# Shaping an antibody against translation initiation factor IF-1

The antibody covers a surface of translation initiation factor IF-1 made of strands and loops. Its heavy chain lies along a stretch running from a loop into a hydrophobic strand, while its light chain reaches a patch of leucine, valine, tyrosine and arginine. Between these, both chains meet a target loop carrying proline, tyrosine and aspartate.

Target sequence: MKGNRKRKRKDITRENTRQESLESTKDSAIRVPGIALESLPGNLFTVELTENGHKVVAYLAGKMMKHKIWVLPGDQVTVELSPYDLSRGRIIWRKPEK

Starting antibody Fv: VH: QVQLQQSGAELVRPGASVTLSCKASGYTDTDPFIHWVKQTPVHGLEWIGTILPSLDYTAYNQKFKGKAILTAGKSSSTAYMELRSLTSEDSAVYYCTGTSDFVDYWGQGTLVTVSA VL: DVVMTQTPLSLPVSLGDQASISCRSSQSLKDGYGDNDLHWYLQKPGQSPNLLIYKASNRASGVPDRFSGSGSGTDFTLKISRVEAEDLGVYFCSQGSVLPITFGGGTKLEIK

The predicted pose of the binder on its target:
């Protein structure tokens, strides 16, 4: 009589959304919206930034990996850009399912 | 070659504000991040914050929120940092730096002296 | 914040000596690309810092091959195989793996 249920994708996404949407953290990082285009070897993704069409190669943030949040082509994501390389970033959020 | 030219030294009174500028020249096709760094003998090098002018996005070190305000003029290739409510602890050399494709360019630094 | 600890704080040398500077981080600097986001700078007297080594082991353009960087995770080393007068100044390590960007306290390379 114990719940051995895995977390639903939606619940994990909501937690990430709350953490990402805090206004004070918006000023402490360079975070931009994007669309995942394709998976690459090594758990990387090509992401197109929606505001300027620039393409970056991004990896999933450790918290997303820990919670097994998958990113598929077409997913809307938020990318935290590397401060040393505009072509690199870290996916910190994925838009929840409808 | 990309160069970052910073505005000249500032001597200011406590409580005032100052705006430092950082103009990029030697244009490339990439839009660099512009970082601001404070240097003092006591604390060494401290990252203040970063601006990406093409998207008008900023990130700040929590230590400098409310002290520093980063802006940029897209057409002028100039980044600005306003330092507010100056105290003697704000006396420092302030650098701007631009990073593009692992190439790292530093301005010459701007000395700010806060004196009663 | 990631703390960057450099040793030694002062490194007196004779010209032609080998020099070695250590930088330790309070957490791993290895990112999701497999790179170590650790960088080395030299600030010569009266100048701004200049990049020497990026991503732990890659020399920046124009940096002589007597400079080498090594290490992974939390422990990093900068070596100068034969010190020249133009190498004198303060060396800093920095990390960009986690915001805020943080720097080591510096190592002053100076003549005995």
């Amino acid at each position: 009589m114990k719940g051995n249920r895995k977390r639903k994708r939606k619940d994990i996404t909501r937690e990430n959304t709350r953490q990402e949407s805090l206004e004070s953290t918006k000023d402490s990082a360079i975070r931009v919206p994007g669309i995942a285009l394709e998976s690459l070897p090594g758990n990387l993704f090509t992401v197109e930034l929606t505001e300027n069409g620039h393409k970056v190669v991004a990896y999933l943030a450790g918290k997303m990996m820990k919670h097994k949040i998958w990113v598929l082509p077409g997913d809307q994501v938020t990318v935290e850009l590397s401060p040393y390389d505009l072509s690199r970033g870290r996916i910190i959020w994925r838009k929840p399912e409808k | 070659q990309v160069q970052l030219q910073q505005s000249g030294a500032e001597l200011v009174r406590p409580g005032a504000s100052v705006t430092l500028s950082c103009k990029a020249s030697g244009y490339t096709d990439t839009d660099p991040f512009i970082h601001w760094v404070k240097q003092t003998p006591v604390h060494g090098l401290e990252w203040i914050g970063t601006i990406l002018p093409s998207l008008d996005y900023t990130a700040y070190n929590q230590k400098f929120k409310g002290k520093a305000i980063l802006t940029a003029g897209k057409s002028s290739s100039t980044a600005y940092m306003e330092l507010r409510s100056l105290t003697s602890e704000d006396s420092a050399v302030y650098y701007c730096t631009g990073t593009s494709d692992f190439v790292d360019y530093w301005g010459q630094g701007t000395l700010v002296t806060v004196s009663a | 914040d990631v703390v960057m600890t450099q040793t030694p704080l002062s490194l007196p040398v004779s010209l032609g000596d080998q020099a070695s500077i250590s930088c330790r981080s309070s957490q791993s600097l290895k990112d999701g690309y497999g790179d170590n986001d650790l960088h080395w700078y030299l600030q010569k007297p009266g100048q701004s810092p200049n990049l020497l080594i990026y991503k732990a082991s890659n020399r920046a353009s124009g940096v002589p091959d007597r400079f080498s960087g090594s290490g992974s995770g939390t422990d990093f080393t900068l070596k100068i195989s034969r010190v020249e007068a133009e190498d004198l100044g303060v060396y800093f390590c920095s990390q960009g793996s986690v915001l805020p960007i943080t720097f080591g306290g510096g190592t002053k390379l100076e003549i005995k």

Every structure and outcome here comes from computation rather than experiment. Numbering is sequential along each chain and follows no antibody scheme. Antibody residues are marked heavy or light, and unmarked residues belong to the target. Each candidate is built from and compared with the working design, the best so far.

## 1. Heavy F102Y

Q: What does adding a hydroxyl in CDR-H3, through heavy F102Y, achieve?

A: The candidate ranks about the same and is set aside. Heavy Phe102 rests against Asp85, whereas the tyrosine meets Tyr84, which light Ile101 stops touching. The exchange of contacts appears to be an even one.

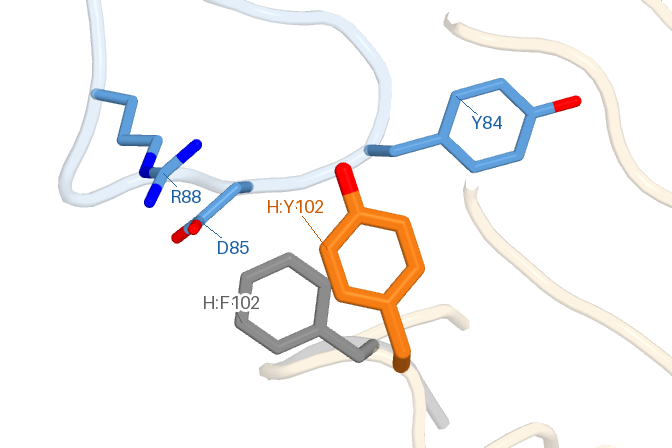
Heavy F102Y near Tyr84, Asp85 and Arg88, with the old side chain gray, the new one orange and target residues blue. Throughout, dashed lines are the polar contacts of just the one model drawn; the text goes by what most predictions agree on, which may be fewer bonds.

## 2. Light Y33F and G96V

Q: How do light Y33F in CDR-L1 and light G96V in CDR-L3 fare together?

A: They rank higher and enter the working design. Light Phe33 gives up the tyrosine's hydrogen bonds to the Val57 and Gly89 backbones, but stays against Leu44, Val57, Tyr59 and Arg88 and adds Ala58. Light Val96 presses against Tyr84, which glycine only grazed. Better nonpolar packing may explain the gain, though neither substitution is tested alone.

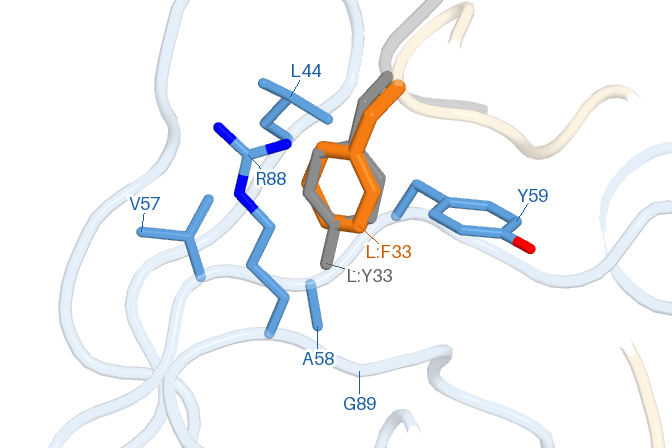
Light Y33F among Leu44, Val57, Ala58, Tyr59, Arg88 and Gly89.

## 3. Light D31V and F33W

Q: What happens when CDR-L1 takes light D31V and light F33W?

A: The pair is computed to be strongly unfavorable and is dropped. Light Asp31 and Phe33 both lie against Tyr59 beforehand, but the candidate cannot be placed reliably on the target, so its contacts are unknown. Tryptophan may be too bulky, or the loop may need its aspartate.

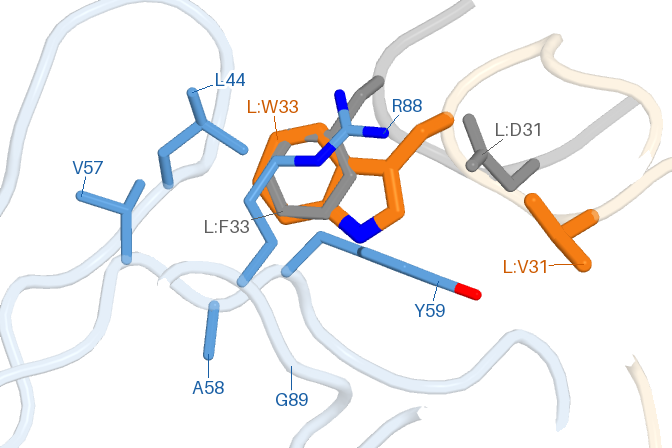
Light F33W and D31V beside Leu44, Val57, Tyr59 and Arg88.

## 4. Heavy F33S

Q: Does removing a ring from CDR-H1, with heavy F33S, matter?

A: The ranking hardly moves, and the working design stands. Heavy Phe33 contacts Ile30, Leu81, Ser82, Pro83 and Leu86, of which serine keeps only Leu86. New hydrogen bonds, from heavy Ser54 to Asn52 and heavy Tyr57 to the Ala29 backbone, may offset the loss.

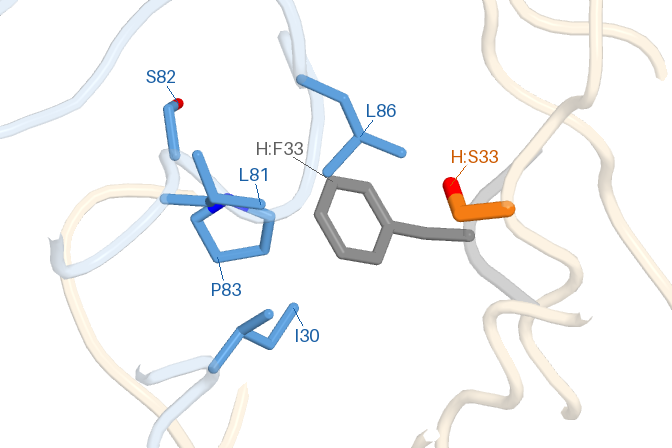
Heavy F33S beside Ile30, Leu81, Ser82, Pro83 and Leu86.

## 5. Heavy F33S, light V96A

Q: What if heavy F33S comes with light V96A?

A: This candidate also ranks level and is not kept. Heavy Ser33 again retains only Leu86, and light Ala96 reaches Tyr84 as valine does. In this setting, a methyl group seems enough for that contact.

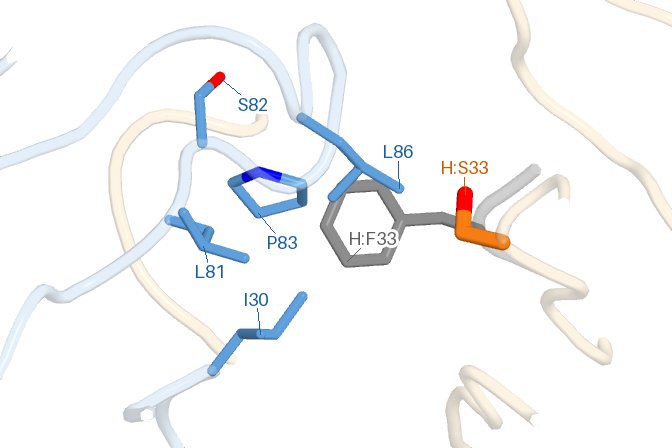
Heavy F33S with Ile30, Pro83 and Leu86.

## 6. Heavy F33S and D101K, light I101T

Q: And if heavy F33S is joined by heavy D101K and light I101T?

A: The combination is computed to be favorable, and all three carry forward. Heavy Ser33 keeps Leu86, while light Thr101 settles against Tyr84, which isoleucine only brushed. Neither aspartate nor lysine at heavy 101 holds a stable contact here, although the aspartate lies near Asp85 in the starting design, so reduced repulsion is plausible. Since heavy F33S alone is neutral, the gain probably requires at least one of its companions.

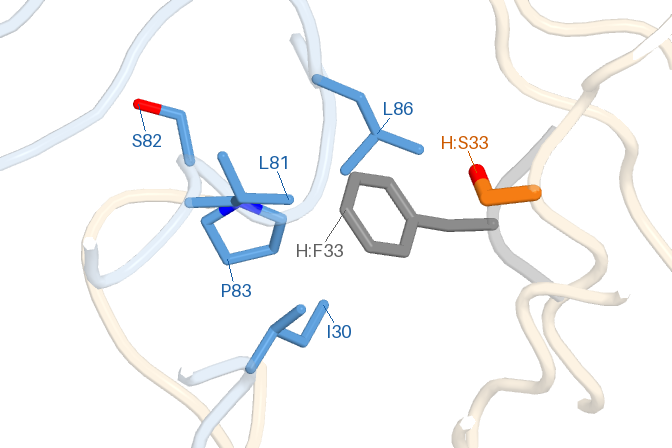
Heavy F33S facing Ile30 and the target segment around Pro83.

## 7. Heavy T99A

Q: What comes of trimming a CDR-H3 side chain with heavy T99A?

A: It ranks higher and becomes the working design. Alanine still touches Tyr84, and heavy Lys101 gains a backbone hydrogen bond to that residue's main chain. Heavy Phe102 now meets Arg88 and light Asp31 meets Tyr59, while heavy Ser33 leaves Leu86 and light Thr101 leaves Tyr84. Removing threonine's branch may let CDR-H3 fit more closely around the target loop.

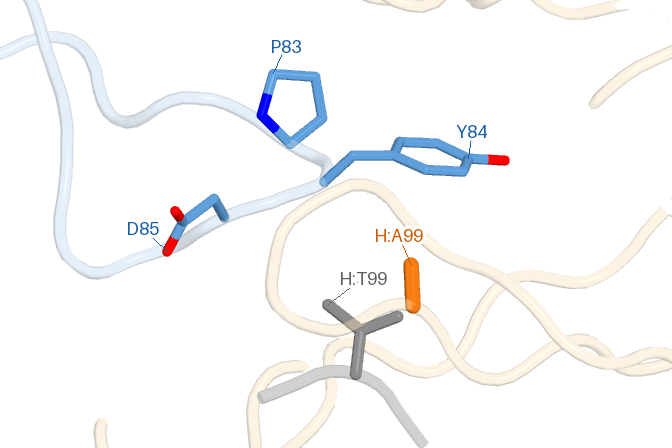
Heavy T99A next to Pro83, Tyr84 and Asp85.

## 8. Heavy T30D

Q: Does a negative charge in CDR-H1, from heavy T30D, shift the ranking?

A: The effect is computed to be neutral, so threonine stays. Neither side chain engages the target consistently, which probably explains the indifference.

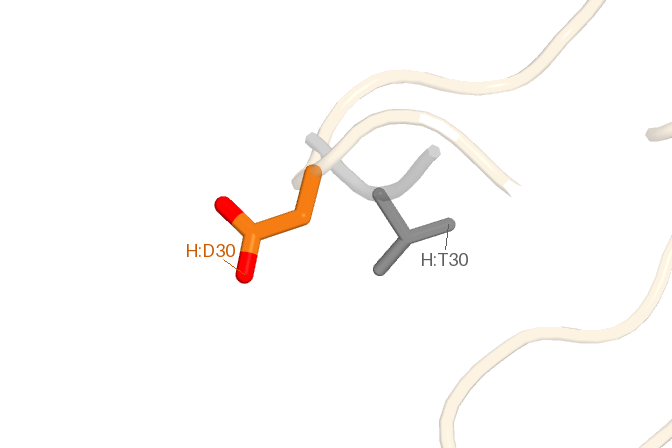
Heavy T30D, with no target residue near enough to draw.

## 9. Light G32V, F33Q and D35Q

Q: How does CDR-L1 respond to light G32V, F33Q and D35Q?

A: The candidate ranks far lower and is discarded. Light Val32 touches Tyr59 but lacks glycine's backbone hydrogen bond to it. Light Gln33 abandons the ring's hydrophobic patch and only skims Arg88, and light Gln35 loses the aspartate's salt bridge to that arginine. Any of these losses could contribute.

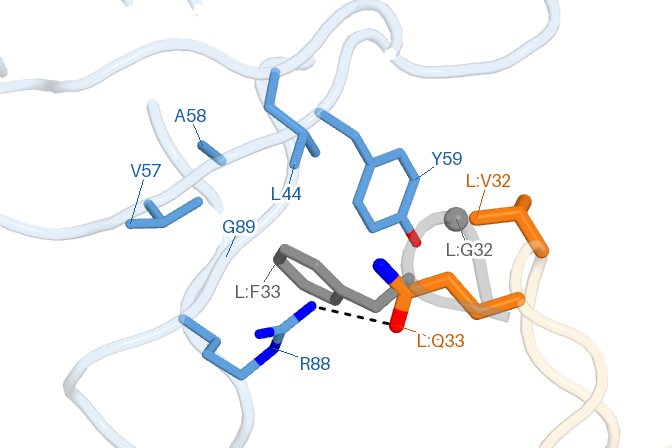
Light F33Q and G32V near Leu44, Val57, Tyr59 and Arg88.

## 10. Heavy K101Y, light F33I

Q: What follows from pairing heavy K101Y with light F33I?

A: The result is computed to be very unfavorable, and neither is kept. Light Ile33 holds Tyr59 and Arg88 but loses Leu44, Val57 and Ala58, suggesting that a branched side chain cannot span the patch as a ring does. Heavy Tyr101 also trades the backbone hydrogen bond with Tyr84 for contact with Ser87, so the cause may be shared.

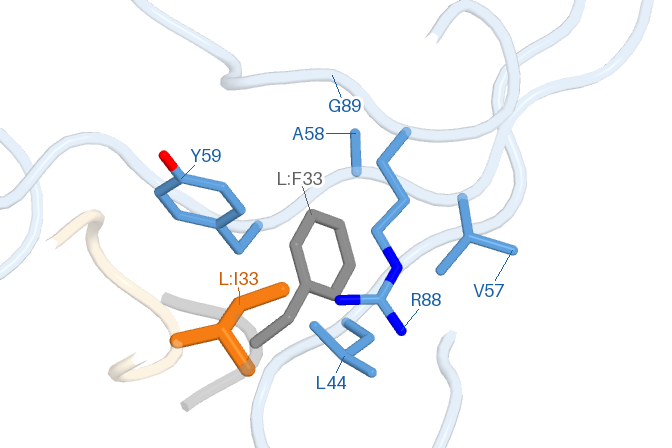
Light F33I beside Leu44, Val57, Ala58, Tyr59 and Arg88.

## 11. Heavy L52M, light L99N

Q: What happens when two leucines change, through heavy L52M and light L99N?

A: The candidate ranks much lower, so both leucines remain. Each contacts Ile30, and neither replacement does. Heavy Met52 keeps only Leu86, while light Asn99 hydrogen bonds to the Ser28 backbone but leaves Ala29 and Pro83. Uncovering Ile30 is a likely cost, as is losing the backbone bond between heavy Lys101 and Tyr84. A new salt bridge from light Lys55 to Asp85 does not make up the difference.

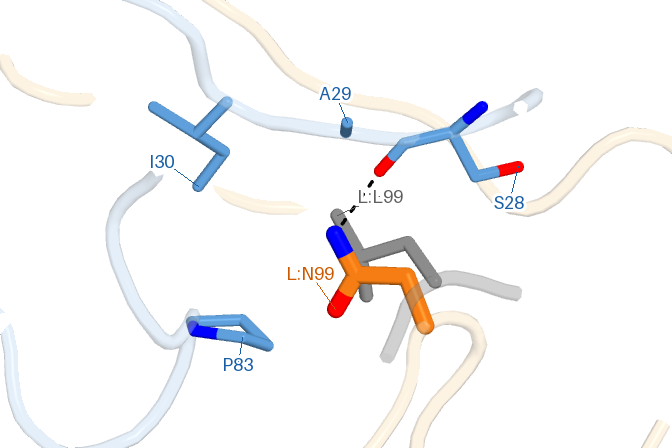
Light L99N with Ser28, Ala29, Ile30 and Pro83.

## 12. Heavy P32V

Q: What does replacing a CDR-H1 proline, with heavy P32V, do?

A: It leaves the ranking about where it was and is not adopted. Proline has no lasting target contact, and valine only grazes Leu86. Heavy Asp31 gains a hydrogen bond to His54 while heavy Phe102 leaves Arg88, changes that may cancel.

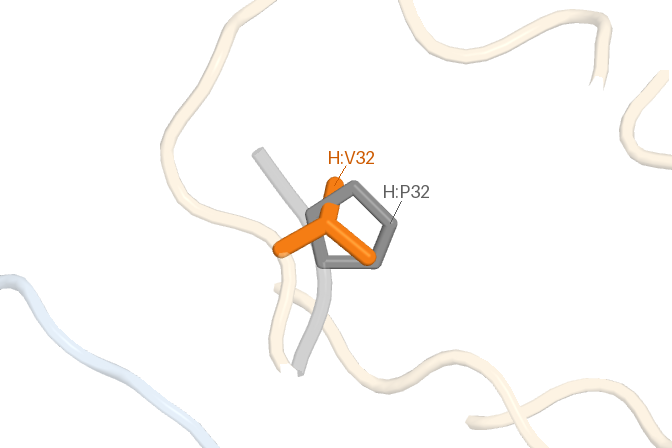
Heavy P32V, with no target residue within drawing range.

## 13. Heavy D31N

Q: How about removing the neighboring charge with heavy D31N?

A: This is computed to be neutral too, and aspartate stays. Both side chains brush Leu86, asparagine also brushes His54, and heavy Phe102 shifts from Arg88 to Tyr84. Charge seems to matter little at this edge.

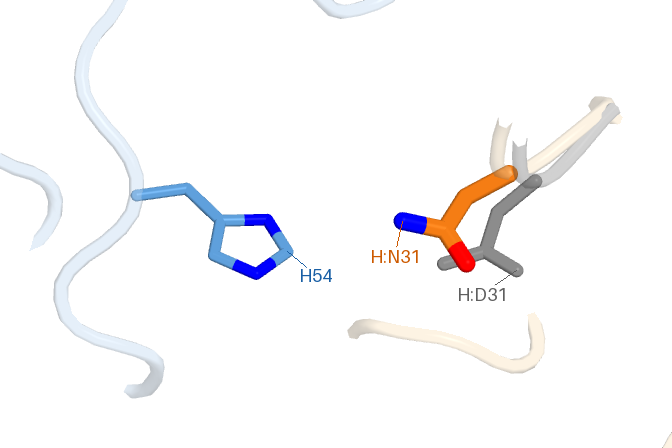
Heavy D31N near His54.

## 14. Heavy Y57R, light L99I

Q: Where do heavy Y57R and light L99I place the design?

A: They rank alongside the working design, which stays. Heavy Arg57 keeps the tyrosine's contact with Val32 and its hydrogen bond to the Arg31 backbone, loses Ala29 and Ile30, and forms a salt bridge with Glu51. Light Ile99 leaves Ser28 and Ala29 but still covers Ile30 and Pro83. The retained hydrophobic cover and new charge pair may balance the losses.

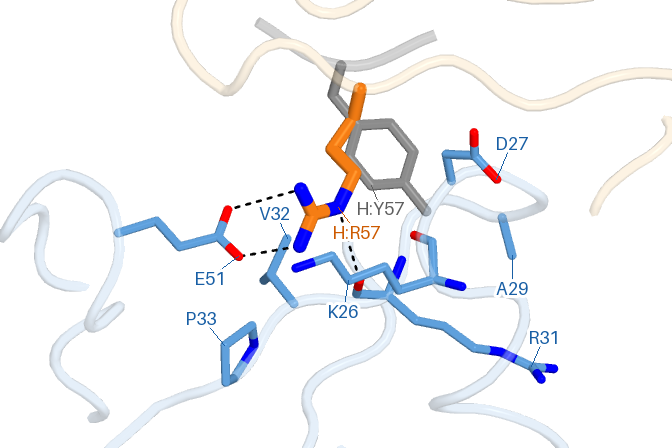
Heavy Y57R among Ala29, Arg31, Val32 and Glu51.

## 15. Heavy T50I and D104Y

Q: What do the larger side chains of heavy T50I and heavy D104Y bring?

A: They are computed to be highly unfavorable and are rejected. Heavy Ile50 meets Ile30 more fully than threonine, and heavy Tyr104 keeps the aspartate's contact with Tyr84 while adding a hydrogen bond to its backbone. However, heavy Ser33 loses its bond to the Pro83 backbone, and heavy Tyr57 loses both Val32 and its bond to the Arg31 backbone. The extra bulk may displace these neighbors.

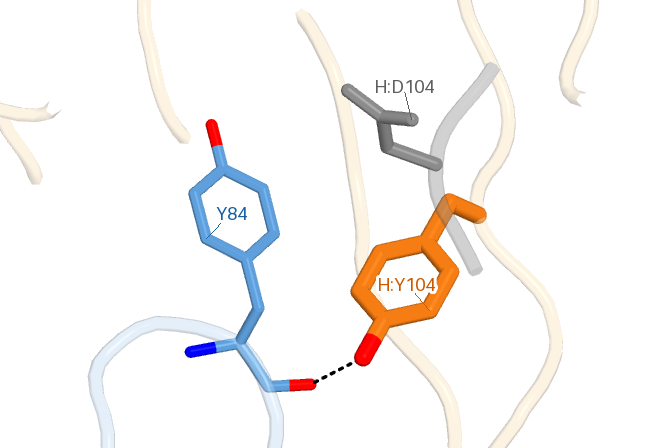
Heavy D104Y beside Tyr84.

## 16. Heavy L55I

Q: Does moving a side-chain branch in CDR-H2, through heavy L55I, count?

A: The candidate ranks essentially even, and leucine is retained. Isoleucine keeps Asn52 and adds Glu51, but these polar loop residues probably offer a hydrocarbon side chain little.

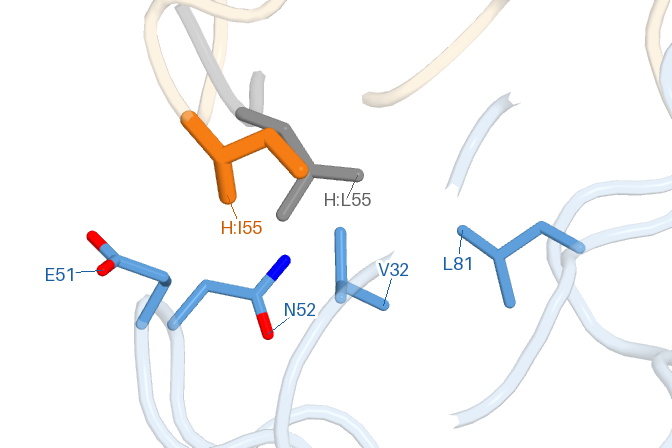
Heavy L55I near Val32, Glu51, Asn52 and Leu81.

## 17. Heavy S54K, light S97F

Q: What is the effect of replacing two serines, with heavy S54K and light S97F?

A: The pair ranks higher and joins the working design. Heavy Lys54 loses serine's faint contact with Asn52 and finds no regular partner. Light Phe97 skims Pro83, as serine does, and also Tyr59 and Arg90, while light Gly32 loses its hydrogen bond to Tyr59. These contacts do not explain the gain.

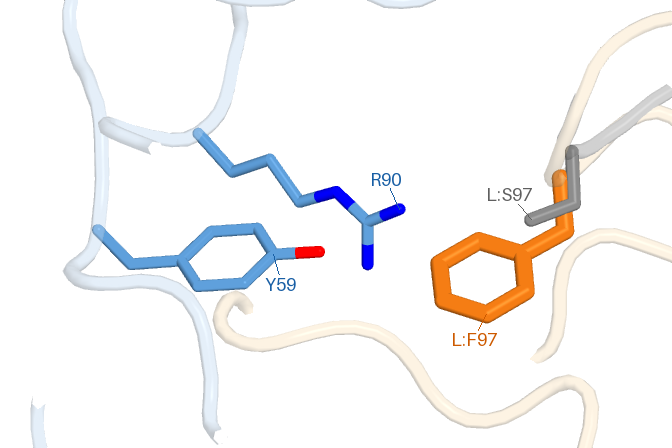
Light S97F near Tyr59 and Arg90.

## 18. Heavy S33N, light F97R

Q: How does a candidate with heavy S33N and light F97R compare?

A: It ranks lower and is set aside. Heavy Asn33 preserves serine's hydrogen bond to the Pro83 backbone and its contact with Leu86. Light Arg97, unlike phenylalanine, puts positive charge close to Arg90, making repulsion a plausible cause. Heavy Phe102 also loses its backbone bond with Tyr84 and its contact with Asp85, and heavy Asp104 leaves Tyr84.

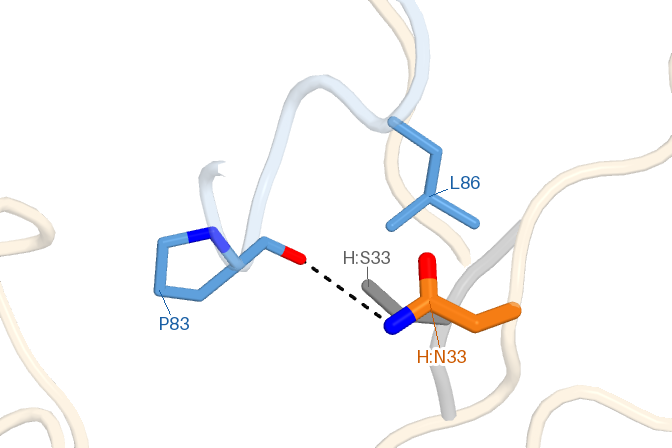
Heavy S33N beside Pro83 and Leu86.

## The resulting design

Candidate 17 is the overall best, ranking far higher than the start with a confidently predicted interface. It carries heavy F33S, S54K, T99A and D101K, plus light Y33F, G96V, S97F and I101T.

Final sequence: VH: QVQLQQSGAELVRPGASVTLSCKASGYTDTDPSIHWVKQTPVHGLEWIGTILPKLDYTAYNQKFKGKAILTAGKSSSTAYMELRSLTSEDSAVYYCTGASKFVDYWGQGTLVTVSA VL: DVVMTQTPLSLPVSLGDQASISCRSSQSLKDGFGDNDLHWYLQKPGQSPNLLIYKASNRASGVPDRFSGSGSGTDFTLKISRVEAEDLGVYFCSQVFVLPTTFGGGTKLEIK

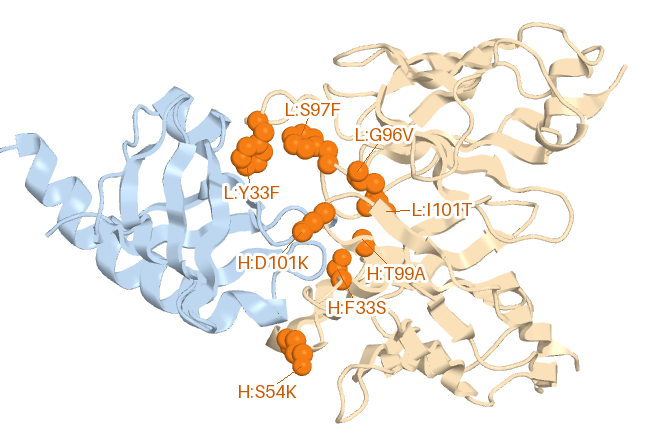
The whole final complex, with the target pale blue, the antibody pale orange and side chains that differ from the start as orange spheres.

## What this target wants from a binder

Around Pro83 and Tyr84, the predictions favor compact side chains and hydrogen bonds to the target backbone. Heavy Ala99, the only gain traced to a single substitution, lies against Tyr84 along with light Val96. Heavy Ser33 and His35 bond to the Pro83 backbone, and the main chain of heavy Lys101 and Phe102 bonds to that of Tyr84.

On the patch formed by Leu44, Val57 and Tyr59, they favor phenylalanine at light 33, with light Asp35 pairing with Arg88. Around Ile30, they favor hydrophobic cover from heavy Leu52 and light Leu99, plus a long side chain at heavy 57 that can hydrogen bond to the Arg31 backbone. Heavy positions 30 to 32 and 55 tolerate the substitutions tried.

The warnings all come from combined substitutions, so individual blame is uncertain. The predictions argue against replacing light Phe33 with a bulkier, branched or amide side chain, uncovering Ile30, enlarging heavy 50 and 104 together, and placing positive charge beside Arg90.